# Mutating a minibinder against a Shewanella TraR/DksA regulator

The target was a TraR/DksA family transcriptional regulator from Shewanella.

Target sequence: MAINTSAELSDEQLAFLQKLLNDELRKVNGNIDQLEAQTEATSKCSHLDAVDLASQIAAQRAAHSVLESQRQQLSEIERAMARLKVGTYGLCEQTGEPIGFERLAVLPWARHTVT

Starting binder: PNAAVELFLQRAQFRLEKIRELVDQGFPPDTIEAFVREVLRHLGEEFEQLLEVLRAEAAAARRRRRRRRR

This is the structural model for those sequences.
């Protein structure tokens, strides 16, 4: 697949960003695996009294909130990887203008310019 | 351990370590400066989100302490 250079990214910048997306994918998948294991183990506890149960419910809701945010991040990473393959990576989805290397290096799944 | 705090610290460390990688790979100083400015802006946004979580947890802890003392 040819990579579209209209995003004003050099070959070196694209290589850096592709490695960064792979690193983020690995970290997010690891976080999801750990959080899923933690929430499964907690849900099988059957001998808690009422005070411990209330505390465990609050902790489980917090862990599910983080898990949900990590799953959303995973979806954004996968979308960005698909754009690398088709040559639209680095272009603002709203305006078609370049997002910029510096913003992409911080947030490689960014879909829009800074506003 | 607080999951929101651990995630914030993990992401901050990851982004700050990218400064070293850009220097090691020989990126121009102007590019590195722009990247650092963007890192700091993004970390500020993530920190404010973390503060909202911590404030909510502190309020909940005060309610639990009142119930336990009765």
């Amino acid at each position: 697949m040819a990579i579209n250079t209209s995003a004003e990214l050099s070959d070196e910048q694209l290589a850096f960003l592709q490695k960064l997306l792979n690193d983020e994918l690995r970290k997010v998948n690891g976080n999801i695996d750990q959080l899923e294991a933690q929430t499964e183990a907690t849900s099988k506890c059957s001998h808690l009294d009422a005070v411990d149960l209330a505390s465990q419910i609050a902790a489980q809701r917090a862990a599910h909130s983080v898990l949900e945010s990590q799953r959303q991040q995973l979806s954004e990473i996968e979308r960005a990887m698909a754009r690398l393959k088709v040559g639209t990576y680095g272009l603002c989805e709203q305006t078609g203008e370049p997002i910029g290397f510096e913003r992409l290096a911080v947030l490689p799944w960014a879909r829009h310019t800074v506003t | 351990p607080n999951a929101a705090v651990e995630l914030f610290l993990q992401r901050a460390q990851f982004r700050l370590e990218k400064i070293r990688e850009l220097v090691d790979q020989g990126f121009p100083p102007d590019t590195i400066e722009a990247f650092v400015r963007e890192v700091l802006r993004h970390l500020g946004e993530e920190f404010e989100q973390l503060l909202e979580v911590l404030r909510a947890e502190a309020a909940a802890a005060r309610r639990r302490r009142r119930r336990r003392r009765r």

All structures and binding outcomes here were predicted by computer, not measured.

## The central helix face and the V106 patch

The first design combined R15K, F27Y, A34D and E38Q. Binder R15 had hydrogen-bonded to the backbone of target V106, F27 lay against target F16 and F101, A34 met target E102, and E38 paired with target R103. The mutations were predicted to impair binding, and no reliable pose emerged. Placing aspartate beside an acidic residue may have contributed. The starting binder remained the baseline, which changed only when a design improved on it.

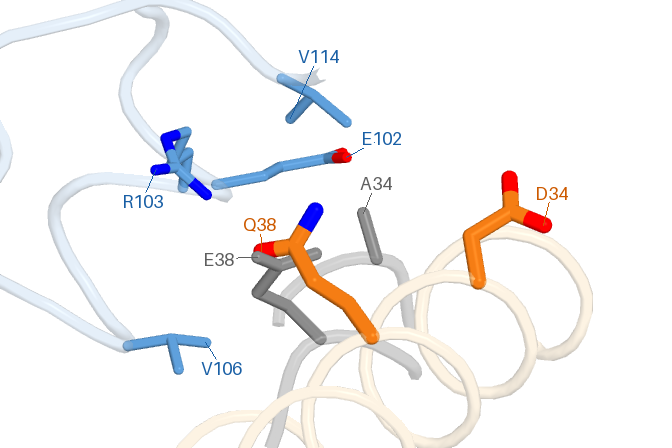
E38Q and A34D near target E102, R103 and V106, with old side chains gray, new ones orange and target residues blue. Only one of the repeated predictions is pictured each time, with dashes for its possible hydrogen bonds; some don't hold up in repeat predictions, and the text doesn't count them.

Next came A4Y, F14T and A60D. Binder A4 had grazed target V66, F14 rested on target L20, D23, E24 and K27, and A60 had no steady partner. The modelled interface improved, and all three entered the baseline. Y4 covered target A62, S65 and V66 and hydrogen-bonded to that serine, T14 hydrogen-bonded to target K27, and D60 just reached target R61. Broader packing and better polar matching could both have helped.

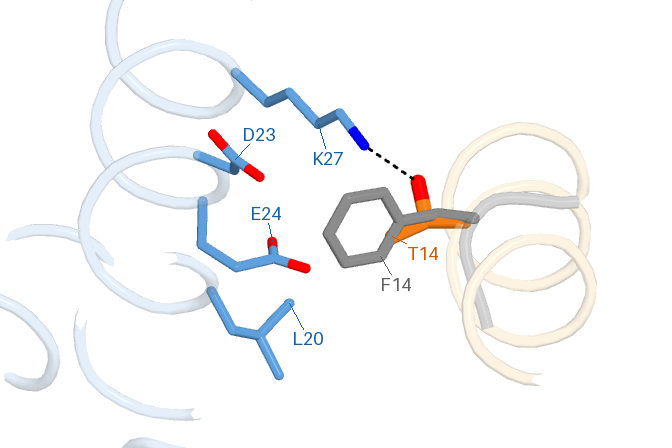
F14T beside target L20, D23, E24 and K27.

Q10H, R11L and E38Y replaced residues that had, respectively, hydrogen-bonded to target N31, hydrogen-bonded to target Q73, and touched target R103 and V106. This design was predicted to bind far more weakly and had no dependable pose, perhaps because it disturbed both hydrogen bonds.

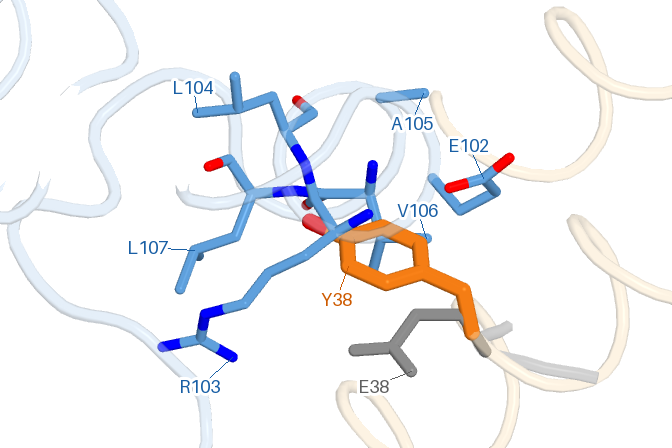
E38Y overlaid on the earlier pose, near target E102, R103 and V106.

## Around target V66

A3M lengthened a binder side chain nestled against target A62 and V66. It was predicted to destabilize the complex severely. The binder could not be placed with confidence, suggesting too little room for methionine.

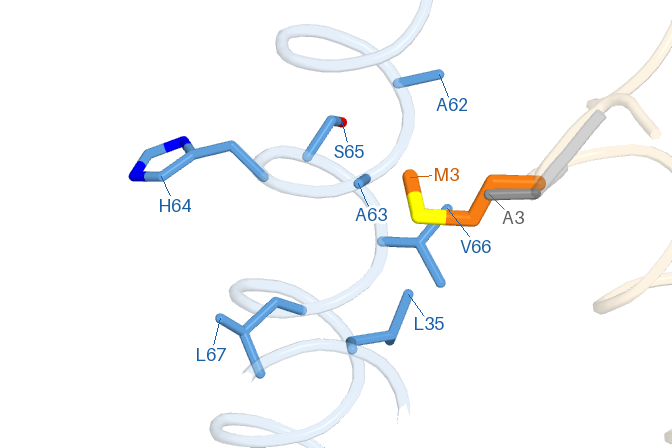
A3M overlaid on the earlier pose, near target A62 and V66.

A3P put proline at the same contact with target A62 and V66. The modelled interface deteriorated. P3 held no steady contact, possibly because its rigid ring altered the start of the helix.

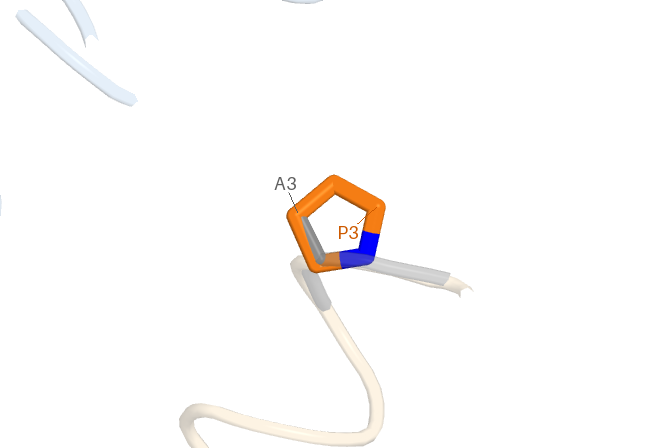
A3P with the old binder overlaid on the new pose and no target residue in drawing range.

L7F, E38P and V39A followed. Binder L7 had sat against target V66 and Q70, E38 met target R103 and V106, and V39 brushed that same valine. Predicted binding was much weaker, with no trustworthy pose. Proline may have disrupted the second helix, or phenylalanine may have crowded the leucine site.

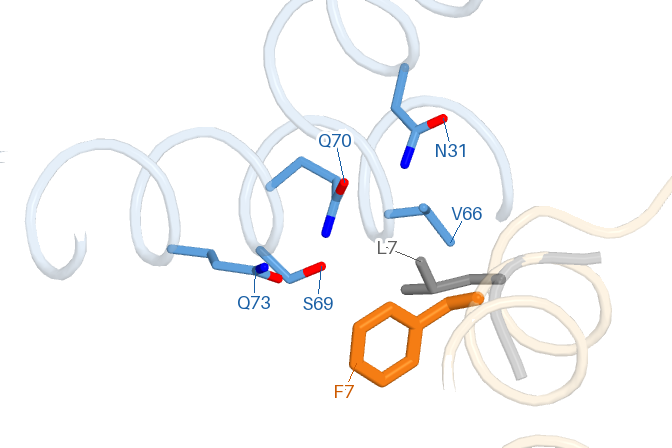
L7F overlaid on the earlier pose, near target N31, V66 and Q70.

Another design joined L7T, R15S, Q25L and F27W. Binder L7 had contacted target V66 and Q70, R15 bonded to the target V106 backbone, Q25 skimmed target F16, and F27 covered target Q13, F16 and F101. The set was predicted to impair binding greatly. Without a reliable pose, lost packing at position 7 and lost reach at 15 were only possible explanations.

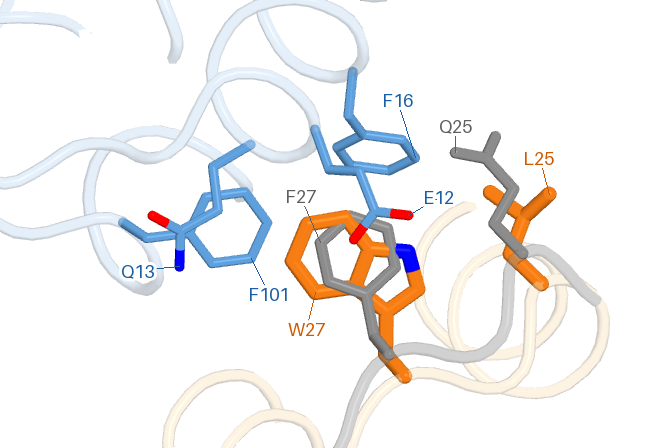
F27W and Q25L beside target E12, Q13, F16 and F101.

L7M, E21R, L22A and F27M again changed binder L7 and F27, along with E21, which grazed target F16 and K19, and L22, which lay on target F16 and F101. The modelled interface deteriorated sharply, leaving no convincing pose. Stripping hydrophobic cover from the target's two phenylalanines was one plausible cause.

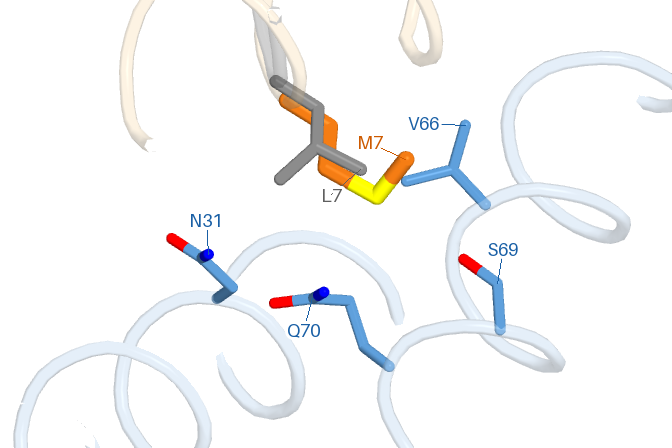
L7M overlaid on the earlier pose, near target V66 and Q70.

## The second helix and the interface edges

D24E, E33R, V39A and R64L were tried together. Binder D24 and E33 had no steady partners, V39 lightly touched target V106, and R64 sat near the likewise positive target R61. The mutations were predicted to stabilize the complex, and all were carried forward. None made a firm new contact, and binder R15 lost its hydrogen bond, so relief of repulsion at position 64 seemed the likeliest benefit, though it was never tested alone.

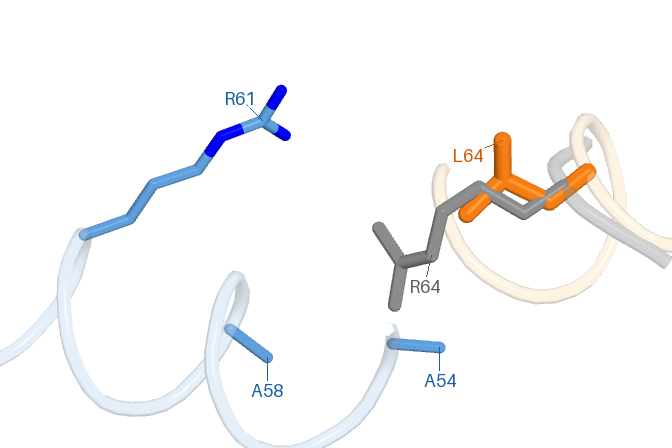
R64L near target A54, A58 and R61.

A3P returned alongside A34R and E57Q. Binder A3 had touched target A62 and V66, A34 met target E102, and E57 brushed target A62. This design was predicted to bind much more weakly. The pose shifted, P3 met target Q38, and binder Y4 lost its hydrogen bond to target S65. R34 scarcely reached target E102 despite their opposite charges. Proline may again have unsettled the helix tip.

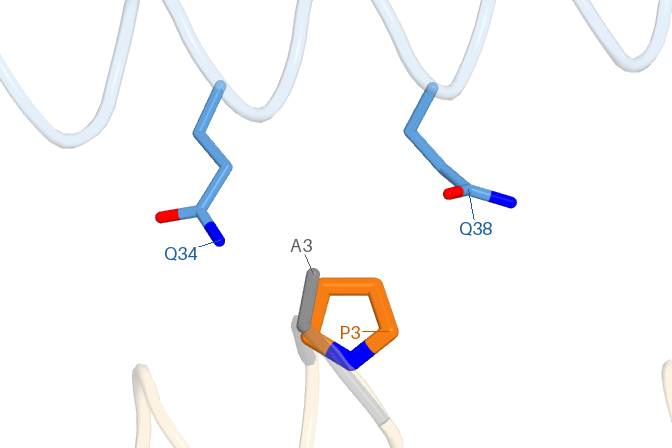
A3P near target Q34 and Q38, with the old binder overlaid on the new pose.

H42E replaced a histidine resting on target V106. The modelled interface deteriorated badly. E42 found no steady partner, and the binder shifted, bringing its A3 and Y4 onto target Q38. A charged side chain probably suited the hydrophobic patch poorly, at least in this sequence.

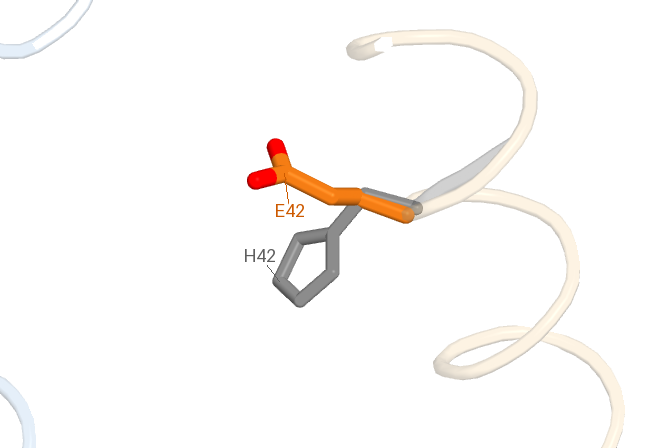
H42E with the old binder overlaid on the new pose and no target residue in drawing range.

D60S changed an aspartate that by now formed a salt bridge with target R61. It was predicted to destabilize the complex strongly, and no reliable pose remained. Serine has no charge, so the result suggested that this pairing mattered.

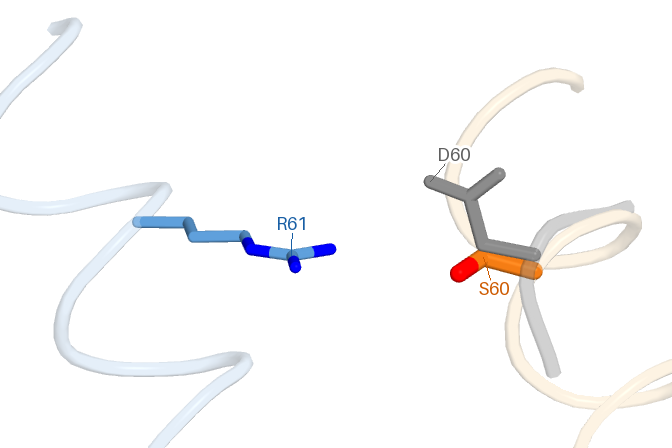
D60S overlaid on the earlier pose, beside target R61.

E21W, F35M and R41H came next. Binder E21 and R41 had sat near like charges, target D23 and R103, while F35 covered target A105 and V106. Much weaker binding was predicted. W21 reached target F16 and M35 met target F101, E102 and A105, but binder R15, L22 and A34 each lost packing. Those losses may have outweighed any electrostatic relief.

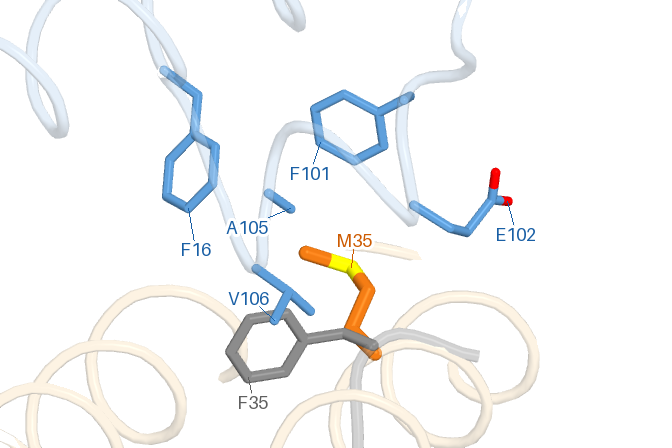
F35M among target F16, F101, E102, A105 and V106.

## Along the first helix

A3S, Y4F, L7V and F35L altered the three binder residues gathered around target V66, plus the ring on target A105 and V106. They were predicted to impair binding. In a shifted pose, S3 hydrogen-bonded to target Q38, F4 and V7 met target L35, and the new leucine at binder position 35 kept only target V106. Removing tyrosine's hydroxyl, and its bond to target S65, may have encouraged the slide.

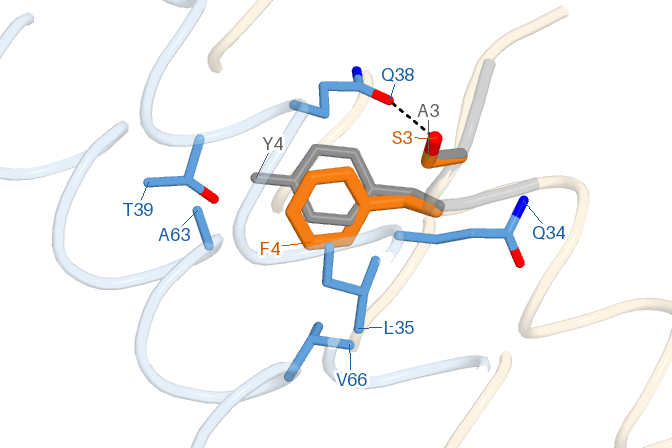
Y4F and A3S near target Q34, L35, Q38 and V66, with the old binder overlaid on the new pose.

The next design carried E21R, Q25N, F35L and E38F. Binder E21 had been near target D23, Q25 lay on target F16, F35 covered target A105 and V106, and E38 paired with target R103. The modelled interface deteriorated greatly. No dependable pose identified a cause, though the smaller side chains at 25 and 35 could have loosened packing.

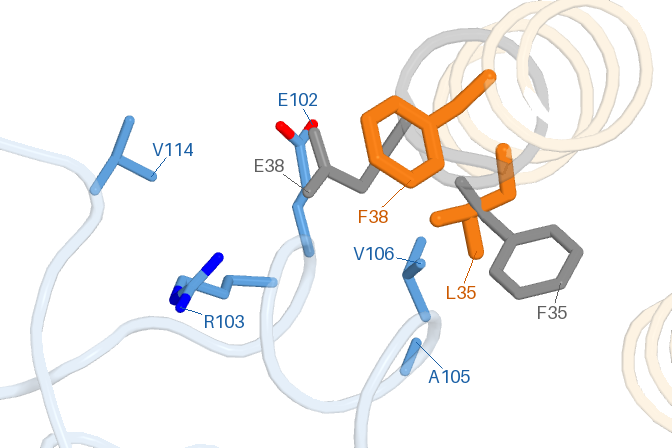
F35L and E38F beside target E102, R103, A105 and V106.

L7N swapped the leucine against target V66 and Q70 for a polar residue of similar size. It was predicted to impair binding severely, with no credible pose. The site apparently needed hydrophobic character, and asparagine is also a poorer helix former.

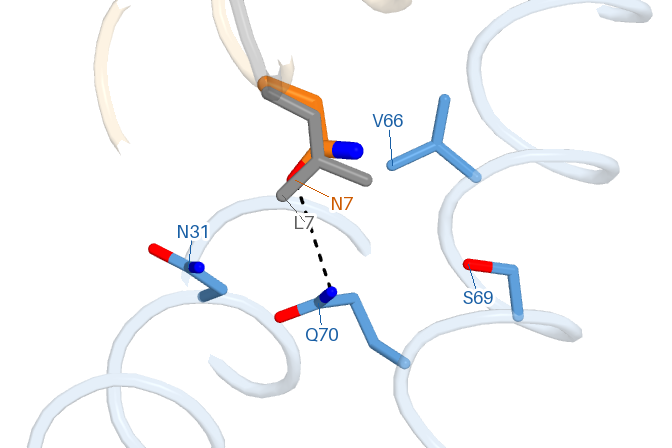
L7N near target N31, V66, S69 and Q70.

K18T shortened a lysine that had leaned on target L20. This design was predicted to bind far more tightly and became the baseline. T18 settled against target F16, binder E17 gained a salt bridge to target K27, and binder R15 traded packing on target V106 for a renewed hydrogen bond to its backbone. A compact, uncharged residue probably let the helix sit better on this hydrophobic surface.

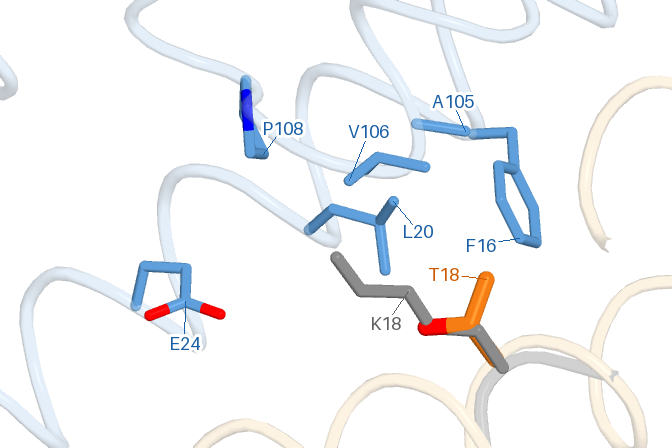
K18T among target F16, L20, E24 and V106.

V23R changed a binder position with no steady target contact. Predicted binding was essentially unchanged, so the baseline stayed. Arginine found no partner either, consistent with a site outside the interface.

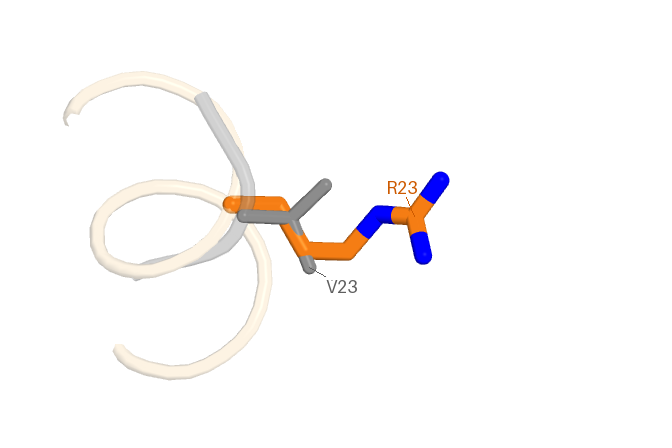
V23R, with no target residue in drawing range.

## The rim near target R103

N2S, E38L, R41E and H42E were combined. Binder N2 had grazed target A62, E38 touched target E102 and V106 while pairing with target R103, R41 sat near that same arginine, and H42 covered target V106 and L107. The modelled interface held about level, and the mutations were not kept. S2 still grazed its partner, L38 lay on target E102 and R103, E41 had no steady contact, and E42 touched target V106. The salt bridge was thus dispensable here, but the contacts did not explain why H42E was now tolerated.

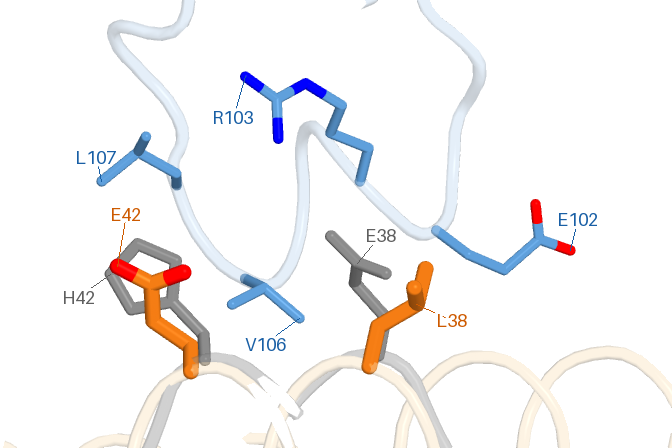
E38L and H42E beside target E102, R103, V106 and L107.

## The whole interface

The best design carried A4Y, F14T, K18T, D24E, E33R, V39A, A60D and R64L, and was predicted to bind far more tightly than the start, in a confidently modelled pose.

Final binder: PNAYVELFLQRAQTRLETIRELVEQGFPPDTIRAFVREALRHLGEEFEQLLEVLRAEAADARRLRRRRRR

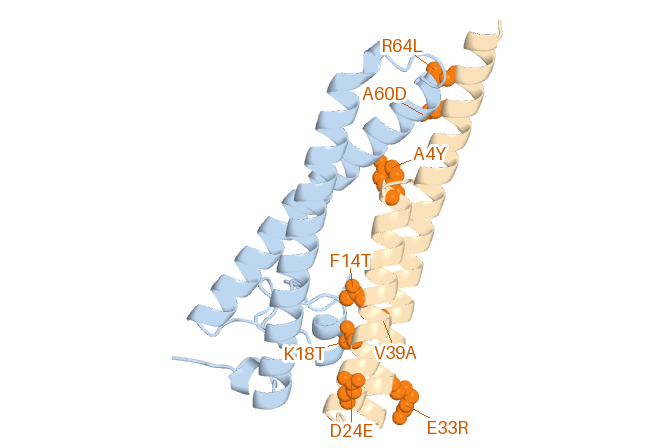
The final complex, with the target pale blue, the binder pale orange and side chains that differ from the start as orange spheres.

Around target V66, the predictions favored a small alanine at binder position 3, a tyrosine at 4 that could both pack and hydrogen-bond, and leucine at 7. Around target F16 and F101, they favored compact threonine at 18, the clearest single gain, alongside the binder's hydrophobic L22 and F27. Near target R61, they favored aspartate at 60 and, less certainly, a neutral residue at 64.

Evidence elsewhere came mostly from contacts and combined mutations. The best design offered polar Q10, R11, T14 and E17 to target N31, Q73 and K27, and surrounded target V106 with binder R15, F35, E38 and H42. The predictions argued against methionine or proline at 3, asparagine at 7 and losing the charge at 60, while glutamate at 42 was a risk that depended on the surrounding sequence.